# Minibinder mutations against protein-L-isoaspartate O-methyltransferase

The starting design is a 92-residue minibinder that rests against protein-L-isoaspartate O-methyltransferase from Bacteroidota, mainly through two helices.

Target: MKKGDKVLEIGTGSGYQTCILMELGADVYTIERQESLYNRTIQVLPYMGYNPKFFLGDGSKGIPGNAPYDKIIVTAGAPFVPEIMLKQLKIGGVFVIPVGDEKAQKMVTILRVGENDFERIELDTFRFVPLVGDQAW

Starting design: MKRVYPEPDGLLDESEYRSLLARARAMQQILPPEYLEKAEEISERVVERMREAGYELHGSAIIEDEDLRVRAYFFDGGTVFVVFPIETLRRR

Backbone model:
């Protein structure tokens, strides 16, 4: 990740990772499905000095209106890799997502190497630790 | 090799521990090298701001596994895990 990278974060949660990304100079777009968490973070993060682009909704389709992104990070487990989000990466962009169910998840990293070309790397199988959401996001 | 400091009694089972490490390793793939040099400073600043904004810190731990060292902070607001790598340990 470089300063000025455009980063899509699926699952704002408490906003901690959002803040880390912004401290590193990222242009952050972050979406939260749970209205109570969203309402808290849109008030708290600006008081902390962080002003990412906040969205409330179902992040399973990404945020195509602001695509493409240099990085896409999913913070809650998903049952599969959503292809619609892969197409929102820039060529050379990186997508990181935990894939599986509540009992076992693999951390999957995907690099977009061409317009329709992706390289997938799976990490060891792990049980996900929920931040705030569920595996449906 | 697995090391946890201080022992986070009741915070993580083995499956949660491995999930946390997987997330930390995935984040390393996108984080810039200079983050690792400043990770504790940046994280302490963010953690303090979160506490000032009303989040309750339940605990923290340093977790070392193989070539990875991670600091995790555990906050309220539901079940909140915050994970970042702070360095890559060298093994010989």
């Amino acid at each position: 990740m470089k300063k000025g990278d455009k980063v899509l974060e699926i699952g704002t949660g408490s906003g901690y990772q959002t803040c880390i990304l912004m401290e590193l100079g990222a242009d952050v777009y972050t979406i939260e499905r749970q209205e109570s968490l969203y309402n808290r973070t849109i008030q708290v993060l600006p008081y902390m000095g962080y002003n990412p682009k906040f969205f409330l909704g179902d992040g399973s389709k990404g945020i195509p209106g602001n695509a493409p992104y240099d990085k896409i990070i999913v913070t809650a487990g998903a049952p599969f890799v959503p292809e619609i989000m892969l197409k929102q990466l820039k060529i050379g962009g990186v997508f990181v997502i935990p894939v599986g169910d509540e009992k076992a998840q693999k951390m999957v990293t995907i690099l977009r190497v061409g317009e329709n070309d992706f390289e997938r790397i799976e990490l060891d199988t792990f049980r996900f630790v929920p931040l705030v959401g569920d595996q449906a996001w | 090799m697995k090391r946890v400091y201080p022992e986070p009694d009741g915070l993580l089972d083995e499956s949660e521990y491995r999930s946390l490490l997987a997330r930390a390793r995935a984040m390393q793939q996108i984080l810039p090298p200079e983050y690792l040099e400043k990770a504790e400073e940046i994280s302490e600043r963010v953690v303090e701001r979160m506490r000032e904004a009303g989040y309750e810190l339940h605990g923290s731990a340093i977790i070392e596994d193989e070539d990875l060292r991670v600091r995790a902070y555990f906050f309220d607001g539901g079940t909140v895990f915050v994970v970042f790598p702070i360095e890559t340990l060298r093994r010989r």

Binder helix 1 meets target M1, Q17 and I73. Helix 2 runs along target Y16, C19, I20, L24 and M48, while its R45 and R49 form salt bridges with target E23. Strand 3 also reaches target Y16.

All structures and binding outcomes here are computational estimates, and none has been measured. Each mutant is compared with the baseline, the best design up to that point.

## 1. R18→L

R18→L is predicted to strengthen binding and becomes the baseline. In helix 1, the arginine has no stable contact, and leucine only grazes target E102. The binder repositions and its Q29 gains target M107, so the benefit may be indirect.

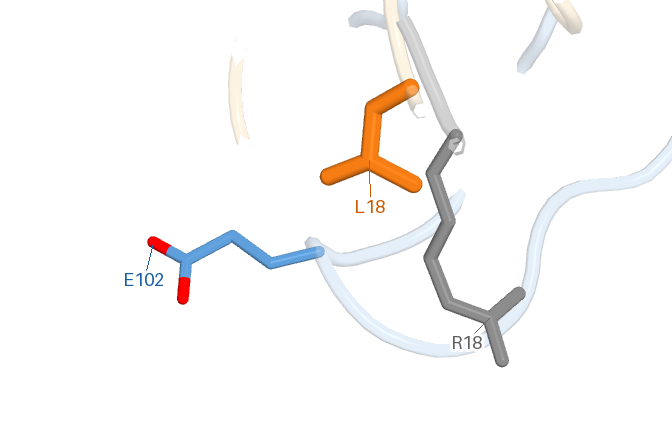
R18→L near target E102, with the old binder overlaid on the new pose, the old side chain gray, the new one orange and the target blue. Here and below, any dashes link polar atoms that lie close in one sampled model; the discussion ignores those that don't recur across predictions.

## 2. R49→K

With R49→K, predicted binding is essentially unchanged, and the baseline stays. Lysine loses the salt bridge to target E23 and the hydrogen bond to target Y50, but still lies against target M48 and Y50. That salt bridge appears dispensable.

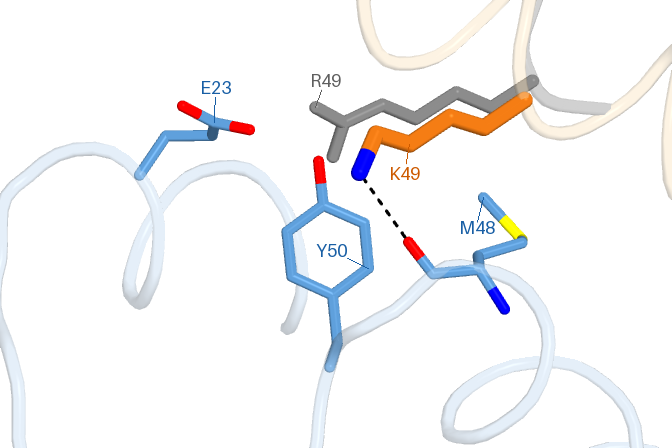
R49→K with target E23, M48 and Y50.

## 3. M50→Y, E66→A, V80→M

M50→Y, E66→A and V80→M make the modelled interaction much stronger, and all are kept. Where methionine touches target M48, tyrosine also reaches Y16 and V44 and hydrogen-bonds to the target backbone at S14 and Y16. Its ring offers nonpolar surface and its hydroxyl a polar anchor. In strand 3, M80 settles against target S14, while loop position 66 makes no lasting contact either way. The individual contributions are not separated here.

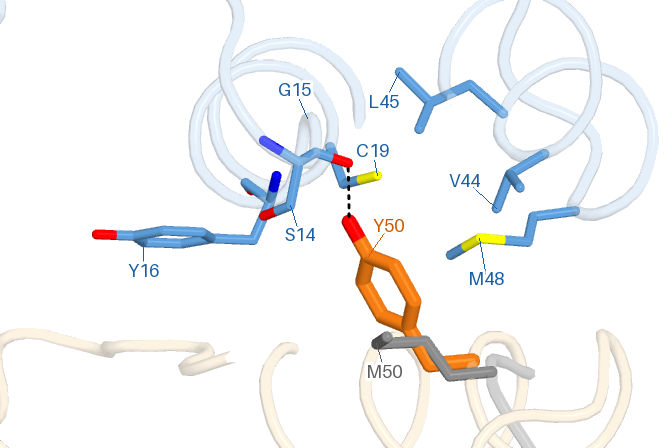
M50→Y with target S14, Y16, V44 and M48.

## 4. L18→I, Q29→A, A53→I

The L18→I, Q29→A, A53→I mutant is a poorer predicted binder. I18 meets target Q105, and I53 extends from target Y47 to V44 and M48. However, A29 loses target M107, and binder E52 loses its backbone hydrogen bond to target Y47. These losses may outweigh the added packing.

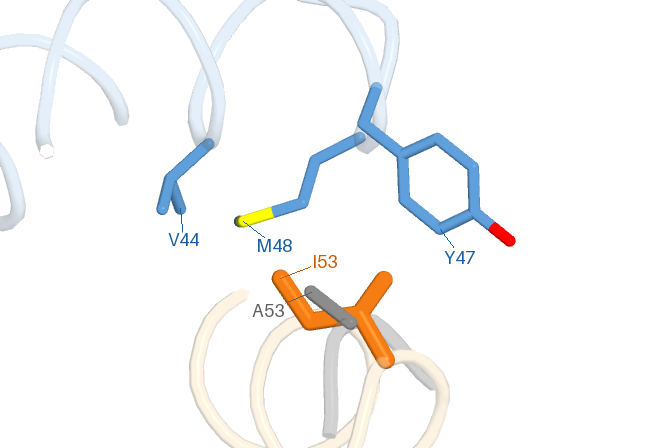
A53→I with target V44, Y47 and M48.

## 5. R23→E

R23→E leaves predicted binding about level and is not adopted. The helix 1 arginine touches target Q17 and T75 and hydrogen-bonds to the G11 backbone, whereas glutamate hydrogen-bonds to target Y16. A positive charge seems unnecessary here.

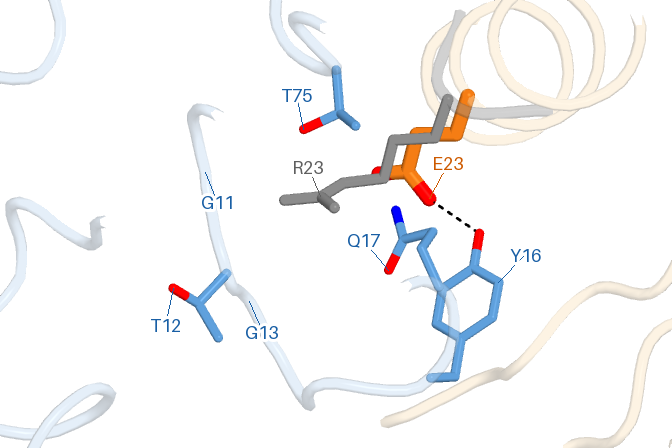
R23→E with target G11, Y16, Q17 and T75.

## 6. E14→Q, A26→M, L31→F

After E14→Q, A26→M and L31→F, the modelled interaction gets much weaker. Position 14 stays off the interface. M26 spreads beyond target I73 and M107, and F31 presses against target M1, I20, L21 and L24. The binder moves and its M27 loses target L21 and I73, suggesting that the added bulk displaces helix 1.

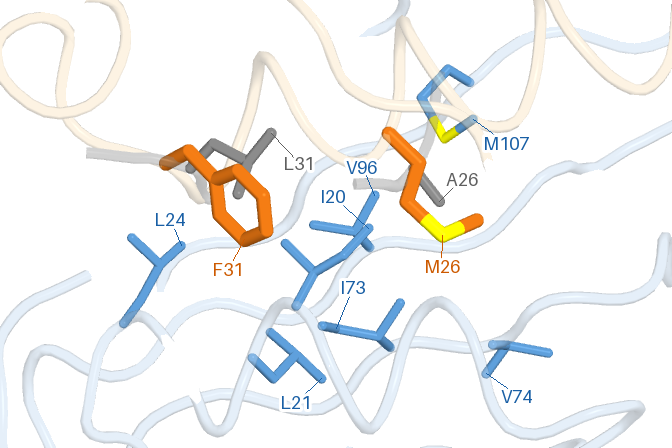
A26→M and L31→F with target I20, L21, L24, I73 and M107.

## 7. E14→L, R23→Y, A66→E

Together, E14→L, R23→Y and A66→E are predicted to weaken binding. L14 makes no stable contact. Y23 retains target Q17 and T75 but trades the G11 hydrogen bond for one to E9. E66 sits near target D124, where like charges may repel, and binder Q29 loses target M107.

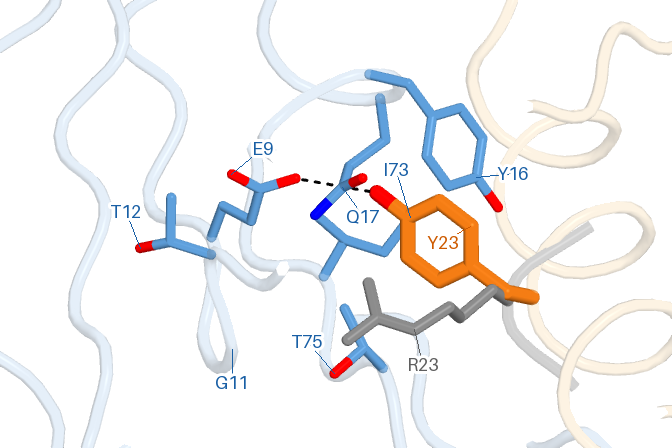
R23→Y with target E9, G11, Q17 and T75.

## 8. K38→R, V46→I, R49→K

K38→R, V46→I and R49→K give a better predicted binder, which becomes the baseline. Unlike the lysine it replaces, R38 hydrogen-bonds to the backbone of target E23. Isoleucine's extra carbon lets position 46 reach target I20 as well as C19. K49 gives up the E23 salt bridge but bonds to the target M48 backbone. Since R49→K alone was neutral earlier, the other two helix 2 mutations are likelier contributors.

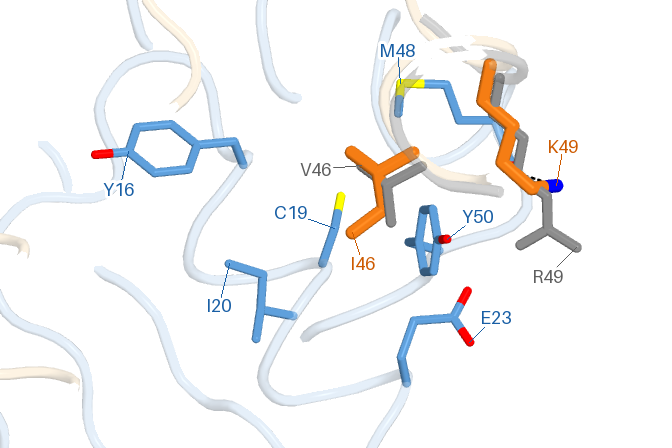
V46→I and R49→K with target C19, I20, E23, M48 and Y50.

## 9. I46→V, K49→W, A66→Y

Combining I46→V, K49→W and A66→Y weakens predicted binding sharply. The mutant has no reliable placement, so its contacts cannot explain the result. Valine was accommodated at 46 before, which casts suspicion on the aromatics replacing K49, beside target M48, and A66, beside target F126.

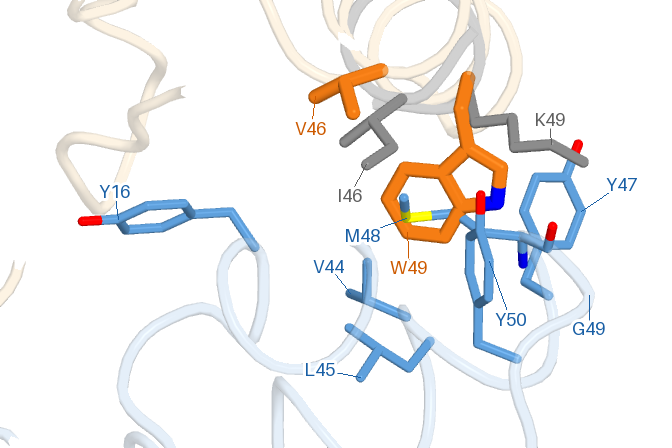
K49→W and I46→V overlaid on the earlier pose, with target Y16, M48 and Y50.

## 10. I46→V, F81→W, V82→M

With I46→V, F81→W and V82→M, the modelled interaction is far weaker. V46 still reaches target C19 and I20, but W81 and M82 only brush target Y16, which V82 sat firmly against. The larger strand residues may unseat the binder, which moves and loses helix 1 contacts with target M107.

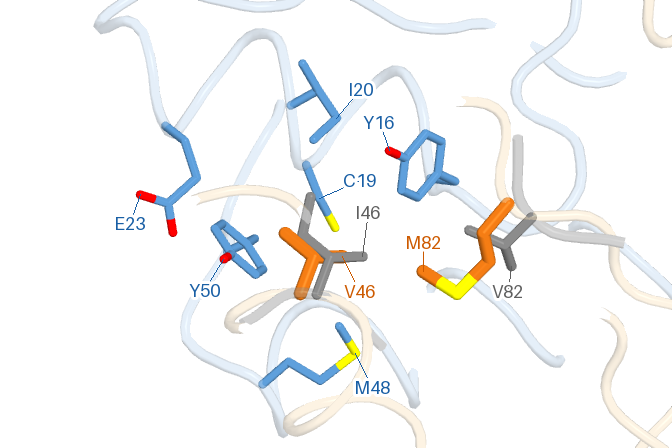
I46→V and V82→M with target Y16, C19 and I20.

## 11. R25→T, A26→F, R38→A

R25→T, A26→F and R38→A yield a poorer predicted binder. T25 meets target V96 and M107, F26 reaches across target L21, K71 and I73, and A38 gives up the hydrogen bond to target E23. As with A26→M, the binder moves and its M27 loses target I73, again hinting at limited room.

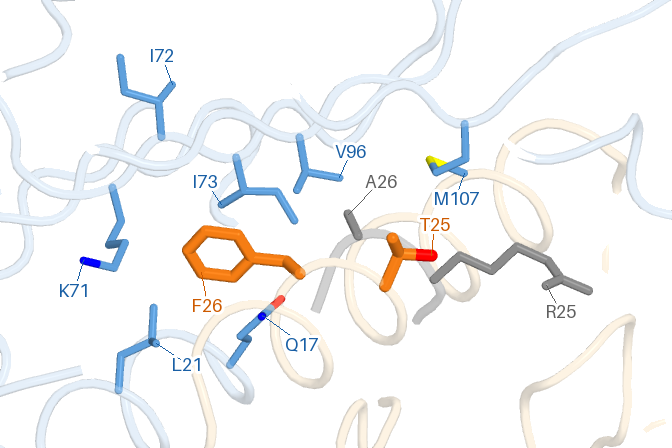
A26→F and R25→T with target L21, K71, I73, V96 and M107.

## 12. L21→R, Q29→E, R38→E

Predicted binding weakens with L21→R, Q29→E and R38→E. R21 gains target F126, but E29 exchanges target M107 for L123, placing a charge among nonpolar side chains. E38 cannot donate arginine's hydrogen bond to the target E23 backbone.

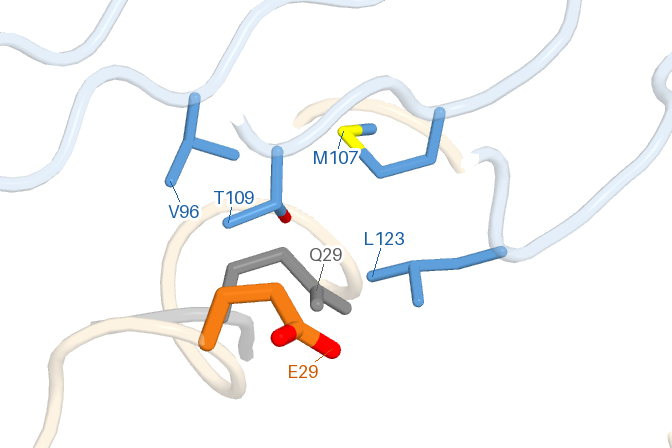
Q29→E with target V96, M107 and L123.

## 13. L18→E, Y35→V, A53→V

The L18→E, Y35→V, A53→V mutant is a far poorer predicted binder. E18 loses target E102 and R127, the shorter V35 keeps target L24 but misses I20, and V53 still touches target Y47. Lost packing on both helices may explain why the binder repositions.

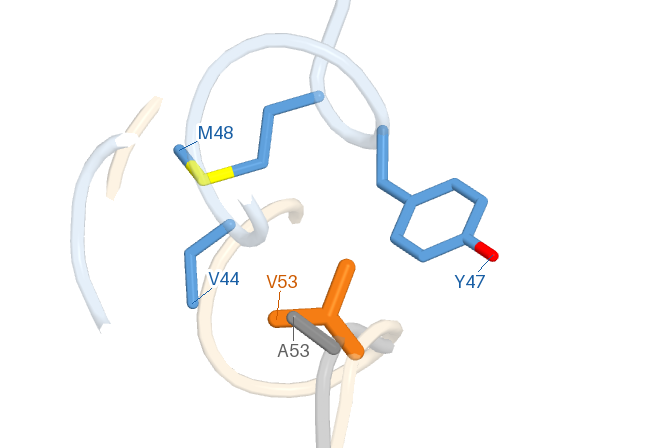
A53→V with target V44, Y47 and M48.

## 14. A22→Y, I46→N, E52→K

A22→Y, I46→N and E52→K weaken the modelled interaction. Y22 adds a hydrogen bond to the target Q105 backbone, and K52 keeps its backbone bond to target Y47. Polar N46 leaves target C19 and I20 for M48 and Y50. New salt bridges form in the altered pose, but apparently do not make up for the lost nonpolar contacts.

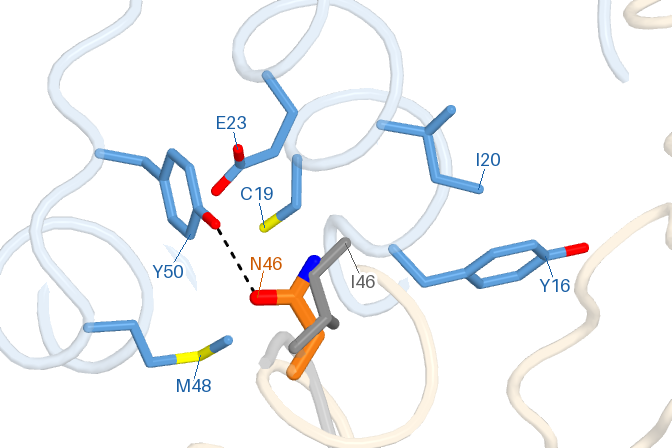
I46→N with target C19, I20, M48 and Y50.

## 15. F84→A

F84→A is predicted to weaken binding. The strand 3 ring covers target I20, which alanine cannot reach. The binder shifts and its Y50 loses packing against target Y16, so the ring probably helps set the pose.

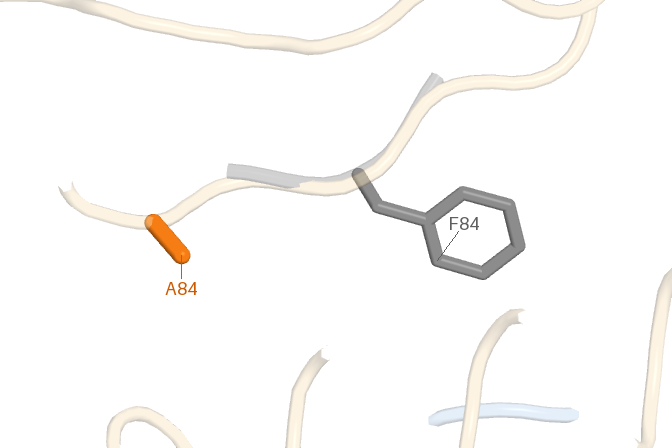
F84→A, with the old binder overlaid on the new pose and no target residue near enough to draw.

## 16. R23→Q, A66→P, F84→A

With R23→Q, A66→P and F84→A, the modelled interaction gets weaker. Q23 still touches target T75 but loses the hydrogen bond to it, P66 leaves target F126, and A84 meets target Y16 instead of I20. F84→A alone could account for the decline.

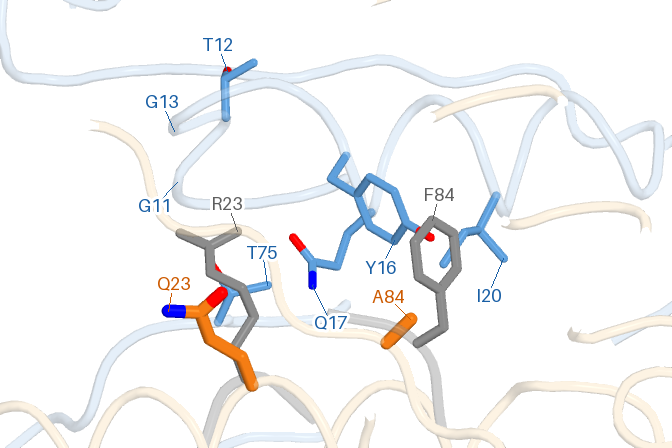
R23→Q and F84→A with target Y16, Q17, I20 and T75.

## 17. M80→A

M80→A makes a poorer predicted binder. Alanine loses target S14 and only skims Y16, while binder A22 and A26 lose target P98 and I73. Methionine's reach appears to help seat the binder.

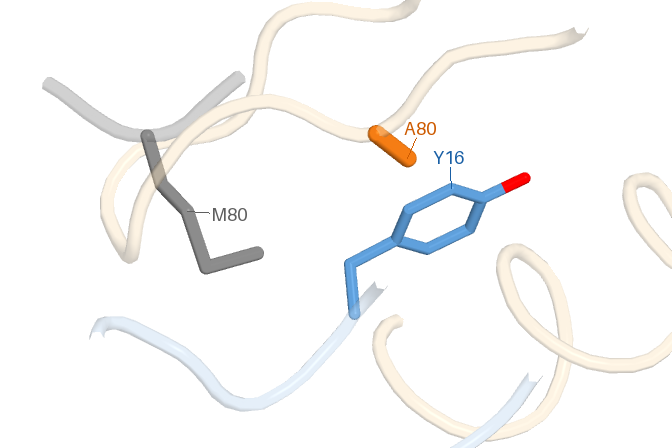
M80→A near target Y16, with the old binder overlaid on the new pose.

## The final design and what the target favors

The best design is mutant 8, a far better predicted binder than the start. It carries R18→L, K38→R, V46→I, R49→K, M50→Y, E66→A and V80→M.

Final design: MKRVYPEPDGLLDESEYLSLLARARAMQQILPPEYLERAEEISERIVEKYREAGYELHGSAIIEDADLRVRAYFFDGGTMFVVFPIETLRRR

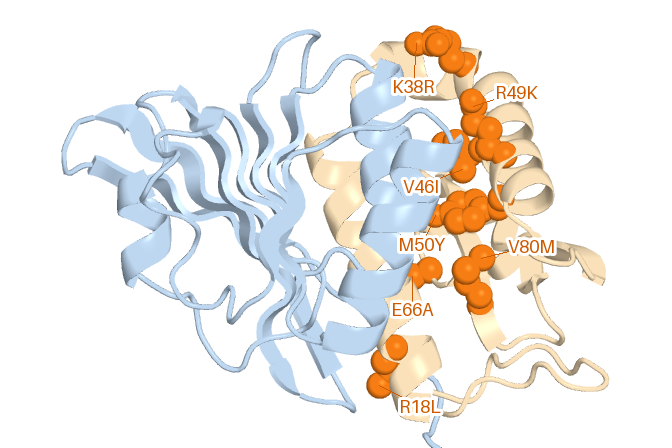
The final complex, with the target pale blue, the binder pale orange and the mutated side chains as orange spheres.

The predictions favor nonpolar cover for target C19, I20 and L24, supplied by binder Y35, I46 and F84. Around target S14 and Y16, they favor a long side chain at 80, compact V82, and Y50 with its hydrogen bonds to the backbone. Binder R38 and R45 provide polar partners for target E23, and either lysine or arginine serves at 49.

On helix 1, the predictions favor leucine at 18, with small A26 and uncharged Q29 facing target I73, V96 and M107. Position 23 accepts either charge.

Trimming binder M80 or F84 to alanine is disfavored even alone. Bulk at 26, 31, 49 or 81–82, a polar residue at 46 and an acid near target D124 also look worth avoiding, though that evidence comes from combined mutations. Extra contacts often fail to improve predicted binding when they come at the cost of established ones.